User: My starting design is a nanobody against an immunoglobulin V-set domain-containing protein from Oryzias latipes. How does it sit?

Target: SSFAFLYEINIEGFEGEQTSFLCSHKLASSRKKYFCKDPCNKDEDILATVVPGGRTVKGRLSLKDFGDGVFSVTFNPLQLSDTHLYYCAVERLGFVTYTSVDIRVQKGAWIIISSYYDLSYSVIYVLINWRENQLL

Starting design: QVQLQESGGGLVQAGGSLRLSCAASGSIRSILVTGWYRQAPGKQRELLASIFADGRPYYADSVKDRFTISRDNAKNTVYLQINSLKPEDTAVYYCNSYAWTRSGYFTDYWGQGTQVTVSS

Predicted structure:
Amino acid sequence: SSFAFLYEINIEGFEGEQTSFLCSHKLASSRKKYFCKDPCNKDEDILATVVPGGRTVKGRLSLKDFGDGVFSVTFNPLQLSDTHLYYCAVERLGFVTYTSVDIRVQKGAWIIISSYYDLSYSVIYVLINWRENQLL
Amino acid sequence: QVQLQESGGGLVQAGGSLRLSCAASGSIRSILVTGWYRQAPGKQRELLASIFADGRPYYADSVKDRFTISRDNAKNTVYLQINSLKPEDTAVYYCNSYAWTRSGYFTDYWGQGTQVTVSS
Repeated sequence: SSFAFLYEINIEGFEGEQTSFLCSHKLASSRKKYFCKDPCNKDEDILATVVPGGRTVKGRLSLKDFGDGVFSVTFNPLQLSDTHLYYCAVERLGFVTYTSVDIRVQKGAWIIISSYYDLSYSVIYVLINWRENQLL
Repeated sequence: QVQLQESGGGLVQAGGSLRLSCAASGSIRSILVTGWYRQAPGKQRELLASIFADGRPYYADSVKDRFTISRDNAKNTVYLQINSLKPEDTAVYYCNSYAWTRSGYFTDYWGQGTQVTVSS
């Protein structure tokens, strides 16, 4: 089948936490959308499928379609075994468009040393969120 | 976190109109998309319209000619104007926002819903 990549998403997360991100594809409002594991060339690689406006839950993974080609992918919780290359995929007439998603899951070491590394990690998250909140 | 409160529902005769409001409070600058949904008795909740952070709207085909979604940033409120109402529009209407939490992830927040009842 033919492939077209729209953009790349890099996710870093910690074991035991939730992560969620958006996939967006133009002209995909009425299209079937799915999330798959690399190489995404067999039915068994497809982890979950969502219809327009719908929501699908498969174990720790959920997909929610917000319309206009936008859907979320949520892991709750992340596990170390979730570290992998994935794709957000939209079925088109005669081809599939993909957005690659590289998920890297780290051990929850910062949870164990949280009094020091949570403070550092929280500061980084607060600064990033503060900067984004200022721009919005 | 984000809190959502719907209002504006009620009893209306067929052919009438209502304006539903979804007032947001809390971490409102972290909202990426807000959607209006409805759920009739015995049916699944369905997406009607969405409005994204950049103001772009989306409408489900079933309602695109009759419903309009809009946002007032000064009031942190998303509106759903519902016109030419039919008895089959009778449902509980909910708003939902996909937003960043203080715990470092995005999640959905739901309001409690507002009832719309359309009589003949």

Expert: It lies across the target's strands and neighboring loops. All structures and binding effects here are predicted by computation, not measured. Numbering is sequential along each chain, not by an antibody scheme.

The binder's Val33 (CDR1), Leu47 (framework), Phe52 (CDR2) and Tyr98 (CDR3) gather around target Phe66, whose backbone hydrogen-bonds with binder Ser50. Binder Leu32 rests against target Leu22. Salt bridges join binder Arg56 to target Asp68 and binder Asp108 to target Lys64. This design is the baseline until a better one displaces it.

User: What happens with the binder replacements Phe52 to Trp, Arg56 to Glu, Phe106 to Ser and Asp108 to Glu?

Expert: This design is strongly disfavored by the calculation, and no reliable binding pose emerges. In the baseline, Phe52 touches target Phe66, Asp68 and Val70, while the Phe106 backbone hydrogen-bonds to target Gln18. Trp may crowd the first site, and Glu56 would turn the salt bridge with target Asp68 into repulsion, though the four effects cannot be separated.

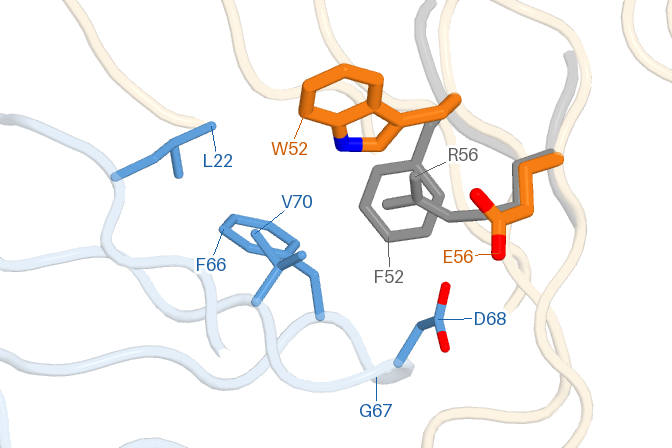
Phe52 to Trp and Arg56 to Glu on the baseline pose, with old side chains gray, new ones orange, and target residues, including Phe66 and Asp68, blue. In every panel, a dashed line is a polar contact in that particular model; the text goes by what most predictions agree on, which may be fewer bonds.

User: What about Arg29 to Phe with Tyr98 to Phe?

Expert: The calculation strongly disfavors the pair and cannot place the binder confidently. Arg29, in CDR1, has no steady partner, but Tyr98 hydrogen-bonds to target Ser20 and lies against Leu22, Phe66 and Ser72. Phe keeps the ring without the hydroxyl, so losing that bond is a plausible cause.

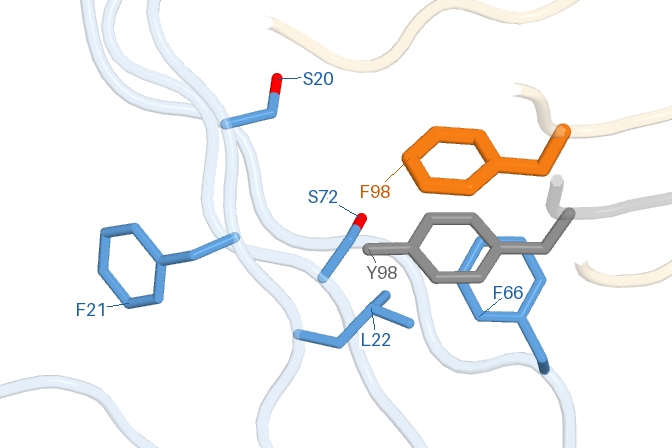
Tyr98 to Phe beside target Ser20, Leu22, Phe66 and Ser72.

User: And Tyr58 to Asp with Gly104 to Pro?

Expert: These are also heavily disfavored, leaving the pose uncertain. Tyr58, in CDR2, covers target Gly67 and Asp68, where Asp would bring like charges together. Gly104 only grazes target Tyr125, but proline could restrict the shape of CDR3.

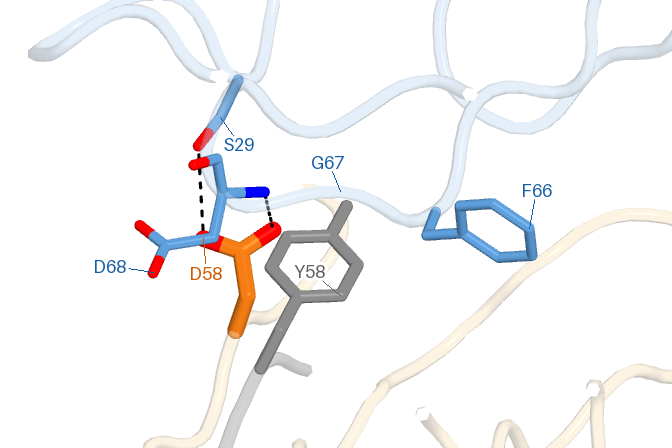
Tyr58 to Asp near target Gly67 and Asp68.

User: How do Ser30 to Gln and Thr107 to Gly fare?

Expert: They are favored by the calculation, and both enter the baseline. Position 30 in CDR1 makes no lasting contact either way, and position 107 in CDR3 brushes target Gln18 before and after. Binder Phe106 gains packing against target Ser20, perhaps because a flexible glycine next door lets the loop settle.

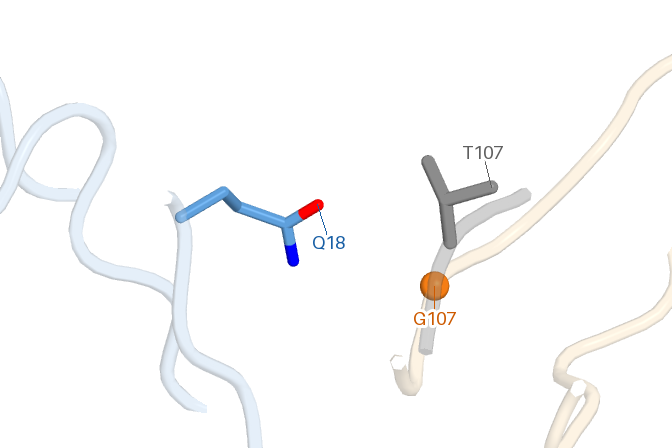
Thr107 to Gly beside target Gln18.

User: What about Leu32 to Phe with Ser50 to Asn?

Expert: The calculation disfavors this design. Phe32 still meets target Leu22, and Asn50 keeps the hydrogen bond to the target's Phe66 backbone, but the pose shifts. The larger side chains may nudge the binder into a poorer fit.

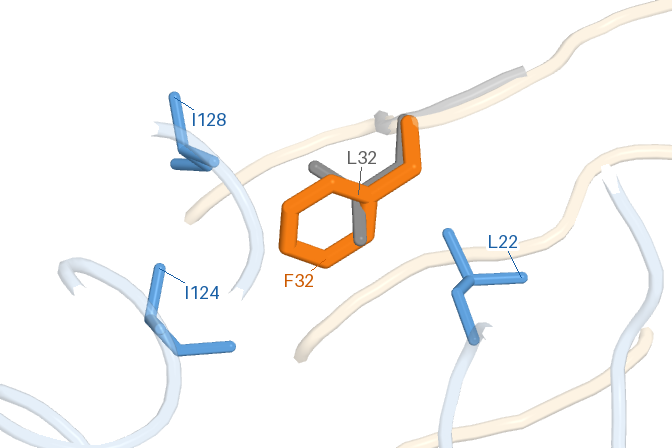
Leu32 to Phe near target Leu22, Ile124 and Ile128, with the old binder laid onto the new pose.

User: And Tyr105 to Lys with Phe106 to Asn?

Expert: This CDR3 pair is favored and carried forward. In the baseline, Tyr105 packs and hydrogen-bonds with target Glu17, whereas Lys105 has no steady partner. Asn106 gives up the packing against target Ser20 but keeps its backbone bond to Gln18, which needs no particular side chain. Elsewhere, binder Tyr37 gains a hydrogen bond to target Lys64, and binder Tyr98 gains one to the target's Ser20 backbone. These may outweigh the losses.

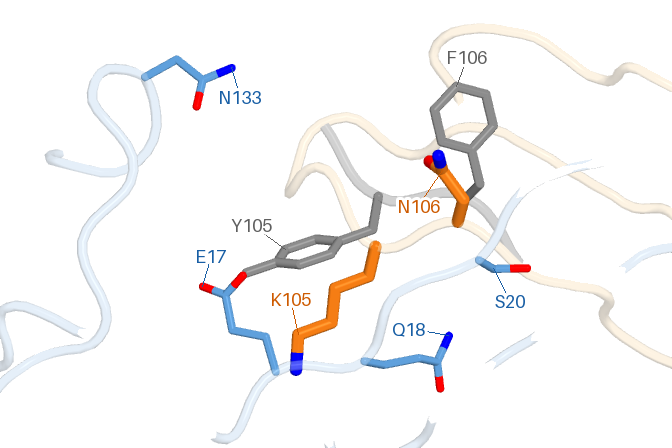
Tyr105 to Lys and Phe106 to Asn near target Glu17, Gln18 and Ser20.

User: What does Leu32 to Phe do alongside Asp54 to Asn?

Expert: The combination is strongly disfavored by the calculation. Position 32 stays against target Leu22, and position 54 in CDR2 has no consistent contact in either form. Binder Asn106 even gains packing with target Ser20 and a hydrogen bond to its backbone. The contacts do not explain this result.

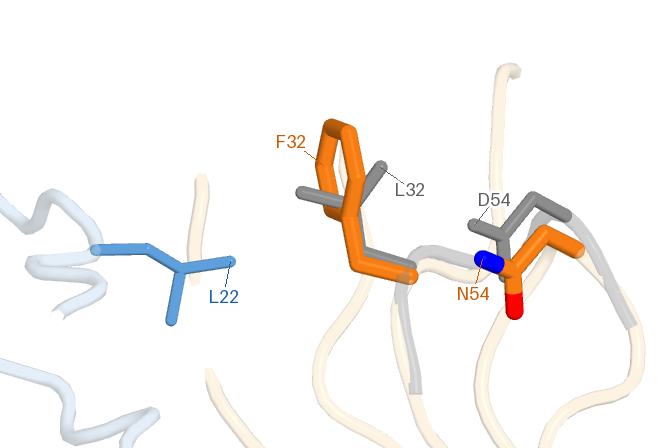
Leu32 to Phe and Asp54 to Asn, with target Leu22.

User: How about Val33 to Trp and Asn96 to Trp?

Expert: The calculation disfavors them by a wide margin and finds no dependable pose. Val33 sits against target Phe66, while Asn96, in CDR3, now only skims target Lys64 and Phe66. Two bulky indole rings probably overfill the space around that target side chain.

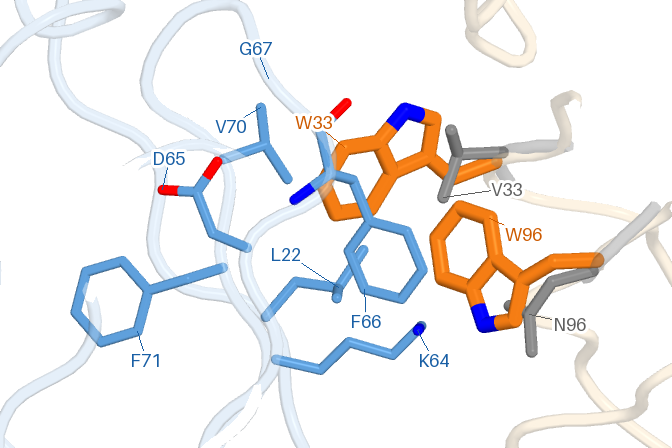
Val33 to Trp and Asn96 to Trp on the baseline pose, near target Lys64 and Phe66.

User: And Phe52 to Tyr with Tyr58 to Leu?

Expert: That design is strongly disfavored, with no trustworthy placement. In this baseline, Phe52 contacts target Asp68 and Val70, and Tyr58 lies over target Gly67 and Asp68. An added hydroxyl at 52 may be hard to accommodate, and branched Leu may cover the glycine less well than a flat ring.

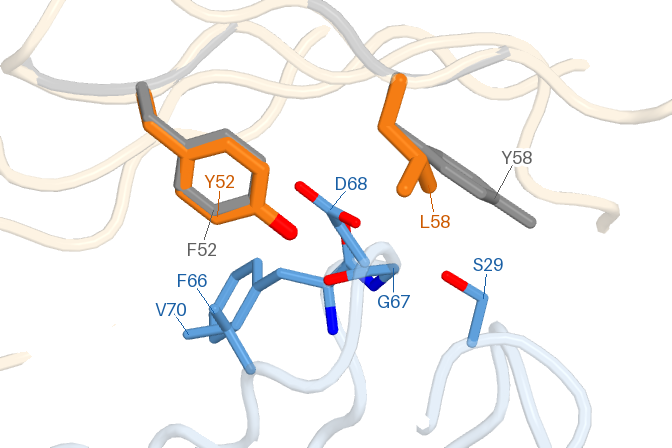
Phe52 to Tyr and Tyr58 to Leu on the baseline pose, near target Gly67, Asp68 and Val70.

User: What comes of Leu32 to Phe, Ala53 to Ser, Ala99 to Leu and Trp100 to Gln?

Expert: The calculation favors the set, so all four join the baseline. Phe32 meets target Leu22 as Leu did, while position 53 in CDR2 and positions 99 and 100 in CDR3 lack steady contacts before and after. Binder Phe52 regains target Phe66, and binder Asn106 packs against target Ser20 and bonds to its backbone. The loops may be adjusting indirectly. Phe32 also appears in two disfavored designs, so it cannot take the credit alone.

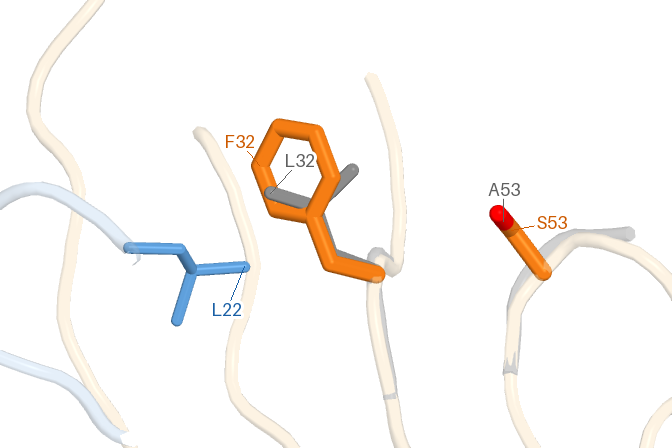
Leu32 to Phe and Ala53 to Ser, with target Leu22.

User: What about Phe32 to Val, Ser50 to Tyr, Phe52 to Leu and Tyr58 to Arg?

Expert: Together they are heavily disfavored, and the pose is unresolved. The design removes the rings that meet target Leu22 and the stretch around Phe66, Gly67, Asp68 and Val70. It also puts a large Tyr where small Ser50 bonds to the target backbone. Lost packing and crowding could both contribute.

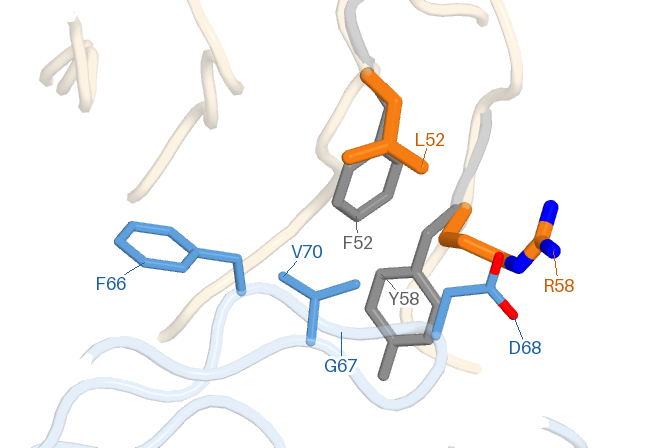
Phe52 to Leu and Tyr58 to Arg on the baseline pose, near target Phe66, Gly67, Asp68 and Val70.

User: And Val33 to Ile with Ser103 to Tyr?

Expert: The calculation is about neutral, so the baseline stays. Ile33 keeps Val's contact with target Phe66 and also reaches Leu22, suggesting room for a modestly larger aliphatic group. Position 103 in CDR3 finds no steady partner as either Ser or Tyr.

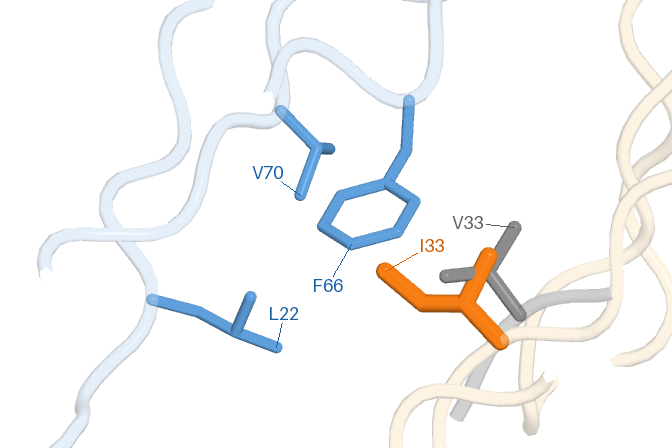
Val33 to Ile beside target Leu22, Phe66 and Val70.

User: How does Phe52 to Trp fare with Asn96 to Trp?

Expert: The pair is strongly disfavored by the calculation and yields no convincing pose. Phe52 already fits against target Phe66, Asp68 and Val70, and Asn96 lightly touches target Lys64 and Phe66. Excess bulk is again a likely cause, since a light contact need not mean spare room.

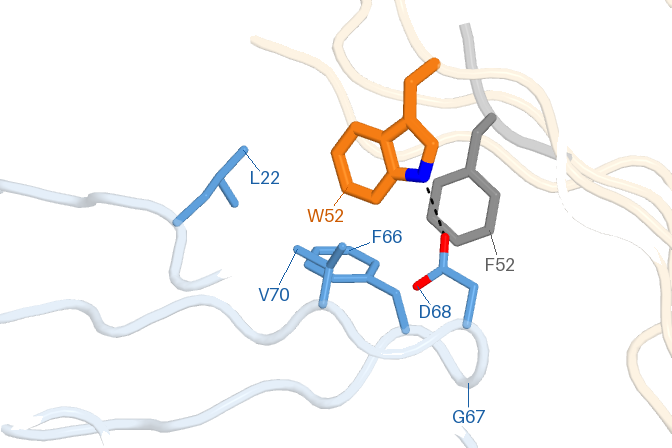
Phe52 to Trp beside target Phe66, Asp68 and Val70.

User: What about Arg56 to Lys with Lys105 to Trp?

Expert: This design is disfavored. Lys56 preserves the packing and salt bridge with target Asp68, and Trp105 rests on target Gln18, which Lys105 only grazes. The contacts show no clear loss, although arginine's broad guanidinium group may suit the carboxylate better.

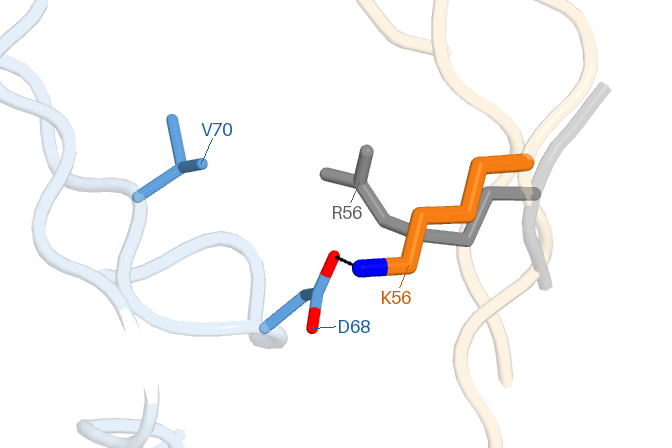
Arg56 to Lys near target Asp68 and Val70.

User: And Phe52 to Tyr, Asn96 to Arg, Tyr98 to Phe and Ser103 to His?

Expert: The calculation strongly disfavors this set, giving no reliable pose. Baseline Tyr98 packs against target Ser20, Leu22, Phe66 and Ser72, and hydrogen-bonds to Ser20 and the Phe21 backbone. Removing its hydroxyl could disrupt that network, while Tyr52 and Arg96 may crowd target Phe66. Ser103 has no steady contact to lose.

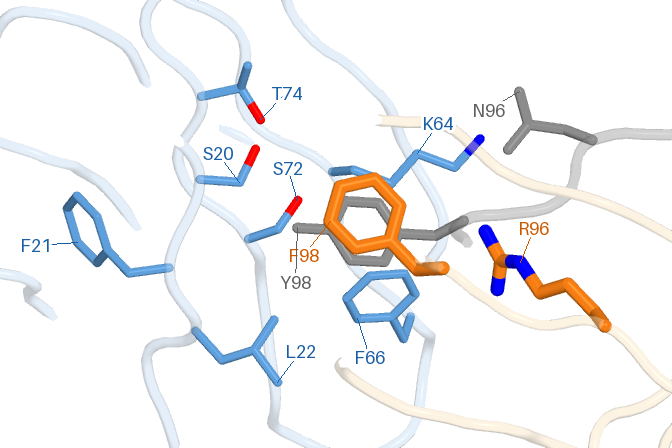
Tyr98 to Phe and Asn96 to Arg near target Ser20, Phe21, Lys64 and Phe66.

User: Which design is best overall, and what does this target want?

Expert: The best carries Ser30 to Gln, Leu32 to Phe, Ala53 to Ser, Ala99 to Leu, Trp100 to Gln, Tyr105 to Lys, Phe106 to Asn and Thr107 to Gly. It is strongly favored over the start, and its predicted interface is confident.

Final design: QVQLQESGGGLVQAGGSLRLSCAASGSIRQIFVTGWYRQAPGKQRELLASIFSDGRPYYADSVKDRFTISRDNAKNTVYLQINSLKPEDTAVYYCNSYLQTRSGKNGDYWGQGTQVTVSS

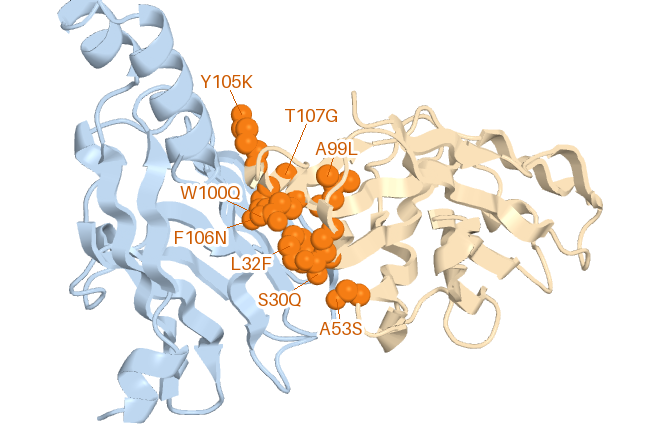
The final complex, with the target pale blue, the binder pale orange, and side chains that differ from the start as orange spheres.

The predictions favor a closely fitted hydrophobic patch around target Phe66 and Leu22: binder Val or Ile at 33, Leu47, Phe52 and, depending on the accompanying replacements, Leu or Phe at 32. They favor keeping Tyr98 for its ring and hydroxyl, a small Ser50 against the target backbone, a flat Tyr58 over target Gly67, and a positive Arg56 facing target Asp68. Binder Asn106 adds hydrogen bonds with target Gln18 and Ser20, and binder Asp108 rests against target Lys64.

The computed gains come from loop replacements around this core. Designs with bulky residues at 50 or 96, Trp at 33, acids near target Asp68, or any tested replacement of Phe52, Tyr58 or Tyr98 are strongly disfavored. Because every design combines replacements, these preferences for single positions remain inferences.